The target is AlkB, a bacterial alpha-ketoglutarate-dependent dioxygenase that repairs alkylated DNA. Its site for this 64-residue minibinder is the edge of a β-sheet, together with a neighboring helix and loops.

Target sequence: MPEMLRELWDEVAGASAPPEACLVNYYGAGARMGLHRDRDEEDFSVPLVSVSLGDTALFRIGGLKRKDPTRSFELKSGDVLVLGGDARLAYHGVDRIKPGSSGLLAGAFPGGGRINLTLRRVTRVR

Starting binder: DDNYIAIIRIERDEDTGELYVVVYIFGFDKDGRLDFKDKKIDADPSKYKSVDKLHRFLERLESQ

All structures and outcomes described here come from computation, and none has been measured experimentally.

At the start, the binder's first strand pairs with the target sheet, with backbone hydrogen bonds from Y4, A6 and I8 to target G84, V82 and V80. The binder helix begins against target E7 and E11 and ends near target L104. Each step makes one or more replacements in the best design so far and is compared with it. Residues belong to the binder unless marked as the target's.

In step 1, E62V leaves predicted affinity about the same. Near the end of the helix, glutamate and valine both rest against target L104, suggesting that this contact does not need a charge. E62 is retained.

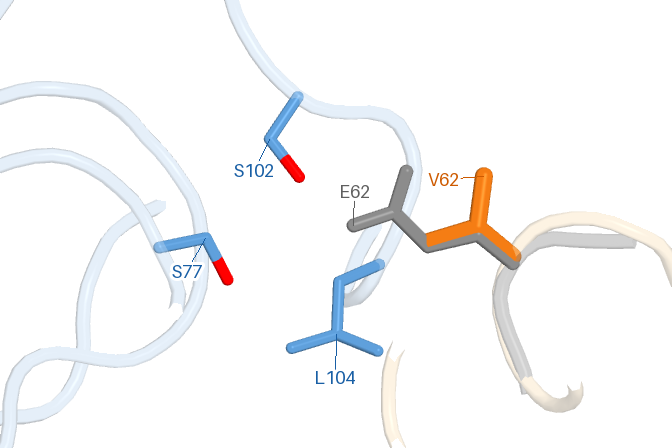
E62V beside target S77, S102 and L104, with the old side chain in gray, the new one in orange and target residues in blue. Only one of the repeated predictions is pictured each time, with dashes for its possible hydrogen bonds; the text counts only contacts that most of the models share.

Step 2, D2Y, is predicted to be harmless but brings no gain. In the N-terminal loop, D2 forms a backbone hydrogen bond with target G85, whereas tyrosine only grazes target G84 and G85. The ring apparently finds no useful surface, and it is not kept.

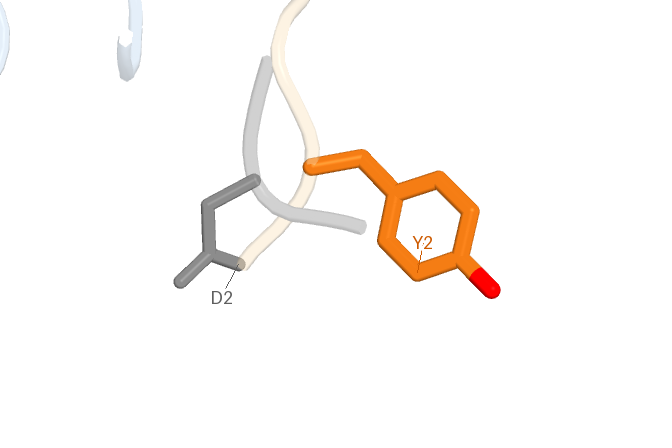
D2Y, with no target residue near enough to be drawn.

Step 3 combines I8M, R9Y and R33W, and predicted affinity falls sharply. Beforehand, I8 touches target V12, R9 forms a salt bridge with target D79, and loop residue R33 lies against target P69. The variant cannot be placed reliably on the target, so its contacts are unknown and no single replacement can be blamed. All three are discarded.

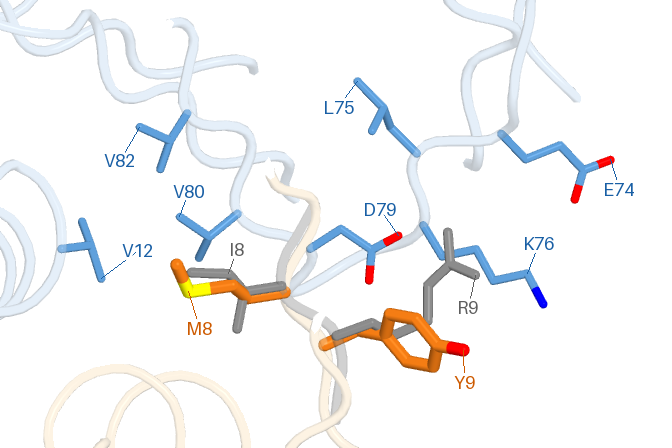
I8M and R9Y among target V12, K76, D79, V80 and V82.

In step 4, K49P is predicted to stabilize the complex. At the start of the helix, a backbone hydrogen bond to target E11 gives way to proline packing against that residue. Y48 also reaches target E11, and L54 meets target G78. Proline often suits the first turn of a helix and may steady this segment. It is carried forward.

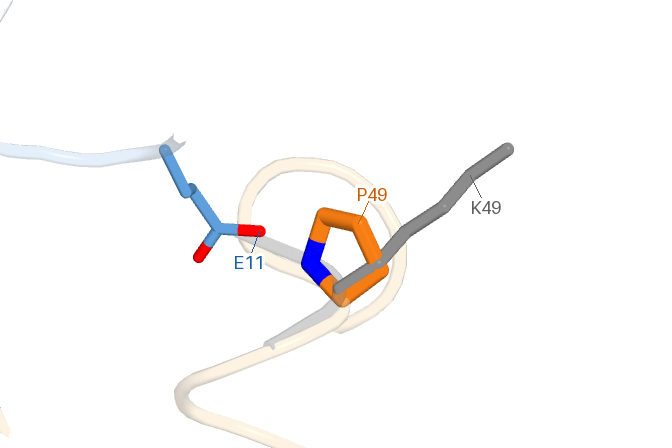
K49P next to target E11.

Step 5 introduces D2S, I8L and P49H, and the variant greatly underperforms in silico. Serine loses the backbone bond to target G85, while leucine keeps the strand pairing but no longer touches target V12. Histidine makes a backbone bond to target E11 in place of proline's packing, and Y48 and V51 lose their contacts with that glutamate. Any of these losses could contribute, and the set is dropped.

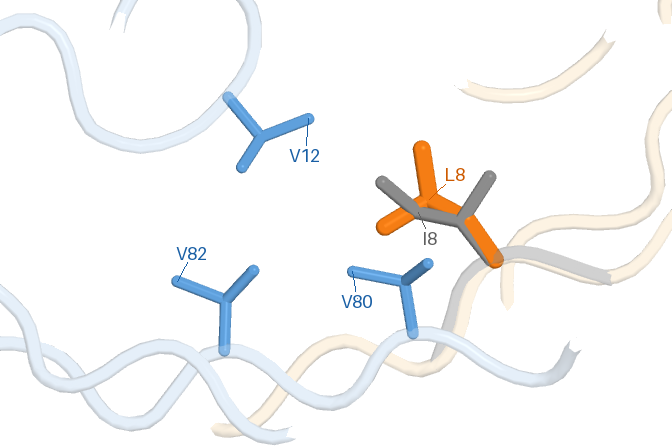
I8L facing target V12, V80 and V82.

With I8K alone in step 6, predicted affinity falls. Lysine preserves the contact with target V12 and the backbone bond to target V80, but other contacts lapse, including V51 with target V80 and F26 with target F73. A charge is probably poorly accommodated among these target valines. I8 stays.

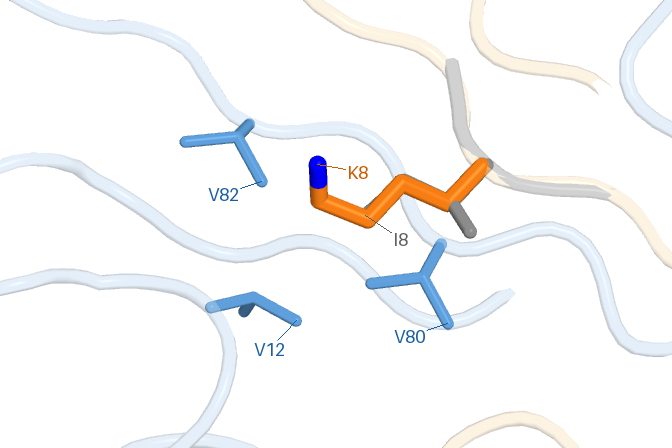
I8K with target V12, V80 and V82.

Step 7 pairs A6V with I8Y, and predicted affinity rises. Both strand positions keep their backbone bonds. V6 adds no contact, while Y8 spreads from target V12 onto target V80 and V82, which V51 and Y4 respectively cease to touch. An aromatic ring covering this nonpolar patch is a plausible explanation, although the two replacements are not separated. Both are adopted.

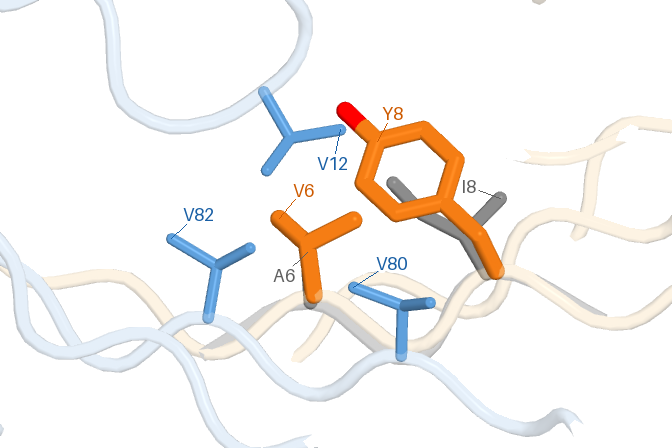
I8Y and A6V alongside target V12, V80 and V82.

In step 8, E62W is predicted to be harmful. By now E62 has a hydrogen bond to the backbone of target G103 as well as its contact with target L104. Tryptophan keeps only the latter, and V51 loses its backbone bond to target E11. Since valine was tolerated earlier, bulk may matter more than the lost charge. Glutamate remains.

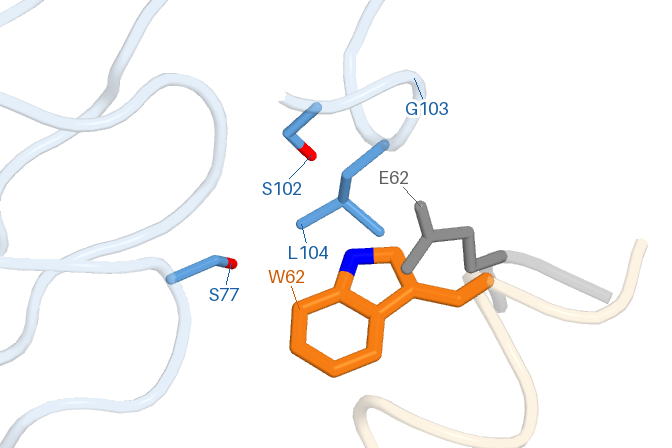
E62W near target S77, S102, G103 and L104.

Step 9 makes Y4G, F26Y and F28Y, and the variant outperforms the best design so far in silico. G4 keeps the backbone bond to target G84 without a side chain. On the second strand, Y26 lies against target R71 and F73, where F26 had no lasting contact. In the following loop, Y28 adds a hydrogen bond to the backbone of target G62. The hydroxyls may suit this partly polar surface, but the credit belongs to the set, which is carried forward.

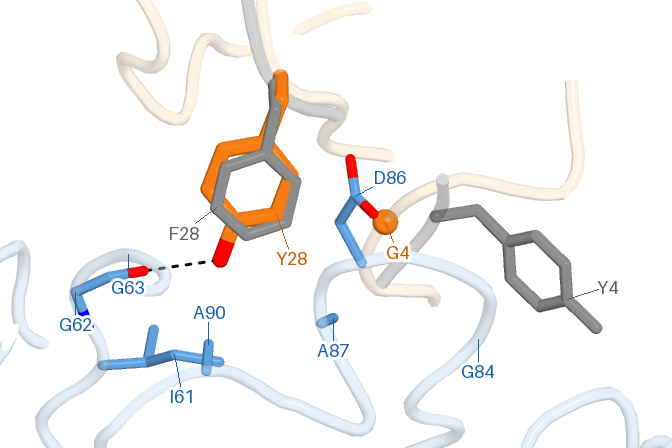
F28Y and Y4G amid target I61, G62, G84, D86, A87 and A90.

D2I and I5V, in step 10, are together predicted to be helpful. I2 retains the backbone bond to target G85 and adds packing with target V82 and G84. In the strand, the smaller V5 still touches target L81 and L83 but gives up target I61 and F73. The added nonpolar contact at position 2 may drive the gain, though neither replacement is tested alone. Both are kept.

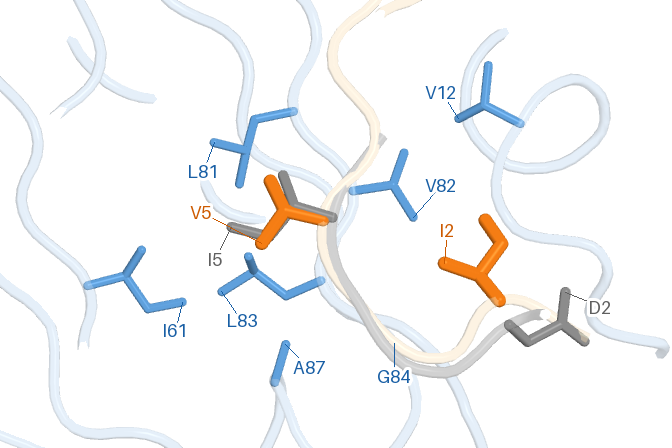
I5V and D2I with target I61, L81, V82, L83 and G84.

In step 11, H55I is predicted to destabilize the complex severely. Neither residue at this helix position has a persistent target contact, so direct contacts do not explain the result. L54 loses target G78 and E62 loses its bond to target G103, which may reflect a shifted helix. H55 is retained.

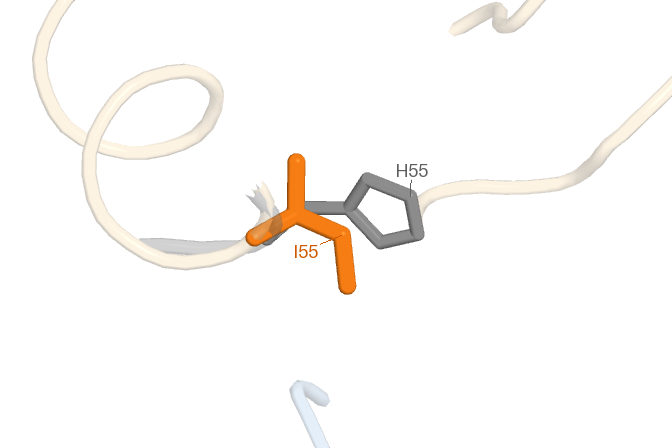
H55I, with no target residue close enough to appear.

Step 12, S50A, is neutral in silico. Serine, early in the helix, hydrogen-bonds to target E11 and the backbone of target E7. Alanine loses these side-chain bonds but keeps its own backbone bond to target E11 and its fit against target E7, L8 and E11. The hydroxyl therefore seems dispensable, but without a gain S50 stays.

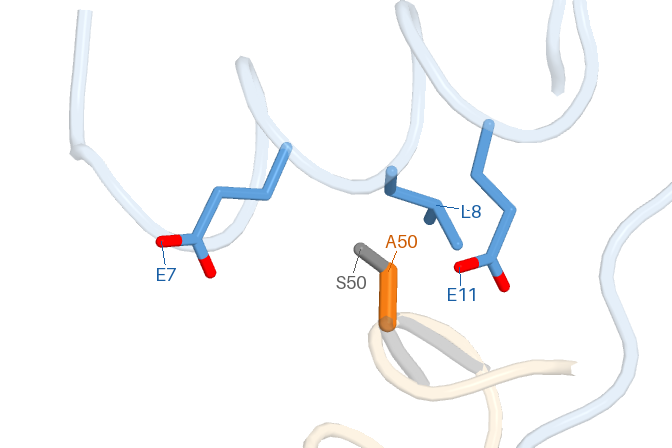
S50A against target E7, L8 and E11.

Predicted affinity changes little with R9N in step 13. Arginine forms a salt bridge with target D79 and bonds to the backbone of target E74, but sits near the like charge of target K76. Asparagine touches and hydrogen-bonds to target D79. Relief of repulsion may offset the lost attraction. The replacement is not adopted.

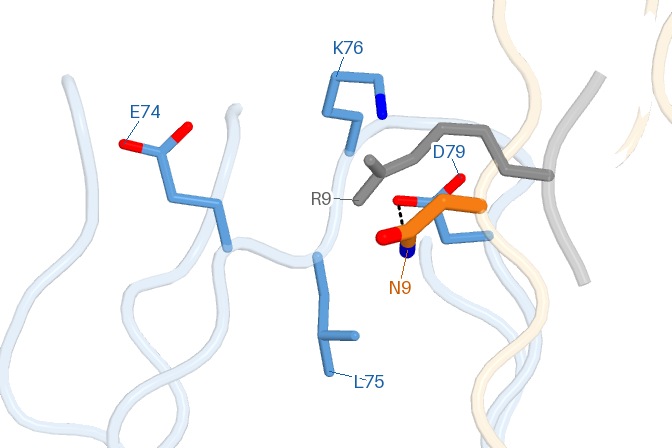
R9N beside target E74, L75, K76 and D79.

In step 14, D38E raises predicted affinity. This loop aspartate has no steady contact, and the longer glutamate only brushes target R71, too little to explain the result. The benefit may be indirect: G32 gains a backbone bond with target L64, I7 reaches target L75 and Y28 reaches target A90, although V5 and L58 lose some packing. E38 is carried forward.

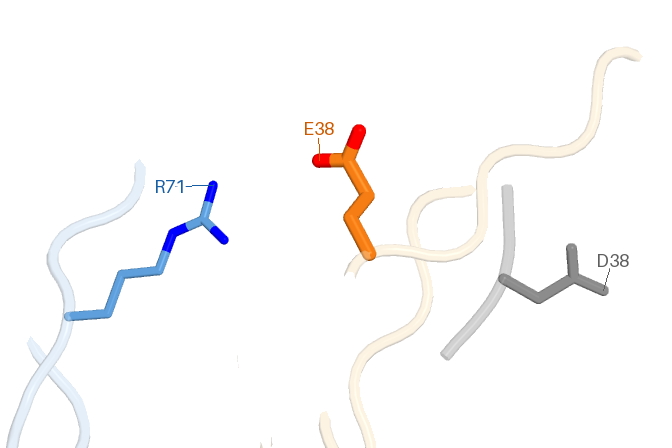
D38E near target R71, with the earlier binder superposed on the new pose.

Step 15 combines Y8F, R9K and Y48G, and is predicted to be very harmful. F8 keeps the contacts of Y8, and K9 keeps the salt bridge with target D79. G48 loses the contact with target E11, and the bond between G32 and target L64 also disappears. Glycine may loosen the loop leading into the helix, but its effect is not isolated. None of the three is kept.

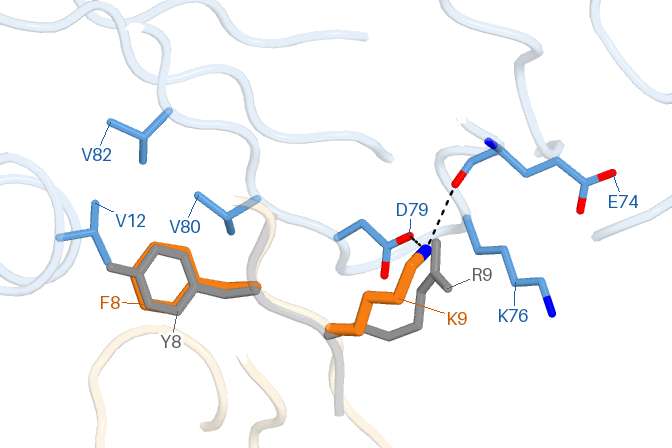
Y8F and R9K with target V12, E74, K76, D79, V80 and V82.

In step 16, S50A with F57Y performs about as well in silico as the best design so far. Alanine again sheds the serine's side-chain bonds while preserving its packing. Further along the helix, either ring at position 57 rests on target M4, and the added hydroxyl finds no target partner. The pair is set aside.

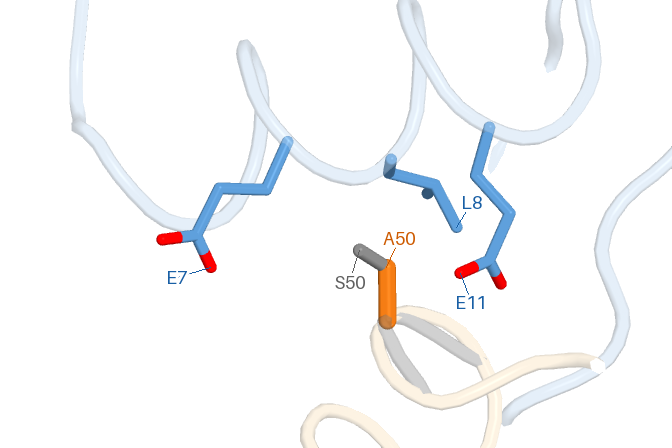
S50A and neighboring target E7, L8 and E11.

Step 17, Y28M, is predicted to be harmless. Methionine still lies against target D86 and A87 but loses target A90 and the bond to target G62. Meanwhile, L34 gains a backbone bond with target G62 and E38 forms a salt bridge with target R71, which may compensate. Y28 is retained.

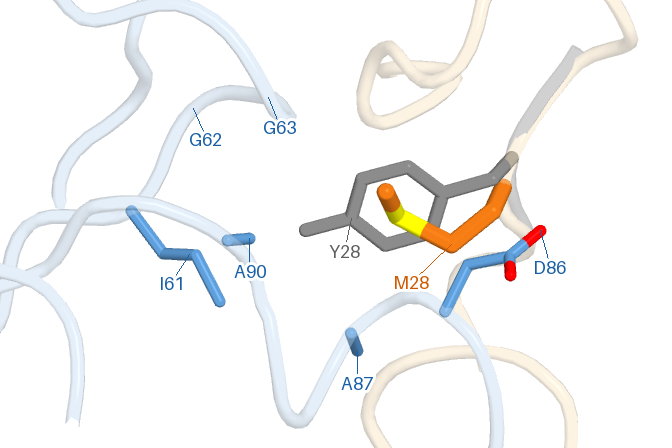
Y28M among target I61, G62, G63, D86, A87 and A90.

Step 18 returns to S50A alone, and predicted affinity is essentially unchanged. The side-chain bonds to target E7 and E11 go, while the packing and backbone bond persist. E62 also loses its bond to target G103 at no evident net cost, as L54 and L61 gain contacts with target M4 and L104. Serine stays.

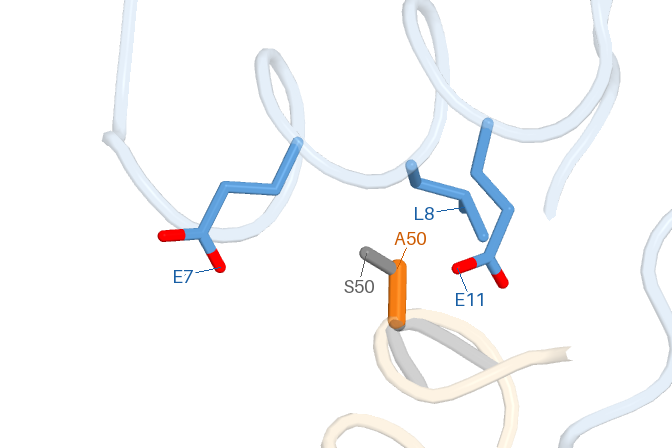
S50A shown with target E7, L8 and E11.

The best design overall is the one from step 14, which far outperforms the start in silico and has a confidently predicted interface. It carries D2I, Y4G, I5V, A6V, I8Y, F26Y, F28Y, D38E and K49P.

Final binder: DINGVVIYRIERDEDTGELYVVVYIYGYDKDGRLDFKEKKIDADPSKYPSVDKLHRFLERLESQ

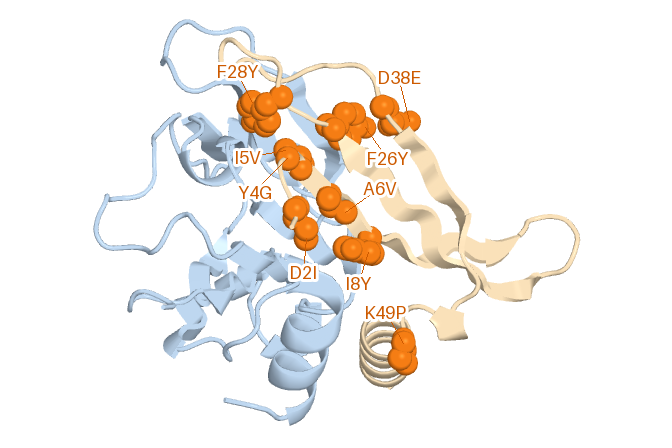
The final complex, with the target in pale blue, the binder in pale orange and side chains that differ from the start as orange spheres.

The predictions favor a binder that extends the target's sheet through backbone bonds at positions 2, 4, 6 and 8 and covers the adjoining nonpolar surface. The favored combination has isoleucine at 2, valine at 6 and tyrosine at 8, around target V12, V80 and V82. Aliphatic residues at 5 and 7 meet target I61, F73, L75, L81 and L83, and position 4 can do without a side chain. Position 9 accepts arginine or asparagine as a polar partner for target D79. Tyrosines at 26 and 28 suit the flank formed by target R71, F73, D86 and A87, although methionine serves about equally at 28. Many of these preferences rest on grouped replacements.

Single replacements support glutamate at loop position 38 and proline at 49, where the helix begins against target E11. A small residue, serine or alanine, fits at 50, and either phenylalanine or tyrosine at 57 covers target M4. The predictions disfavor lysine at 8, tryptophan at 62 and especially isoleucine at 55, even though that position makes no steady target contact. They also suggest caution in removing Y48 or P49, since each is lost only within a set that sharply lowers predicted affinity.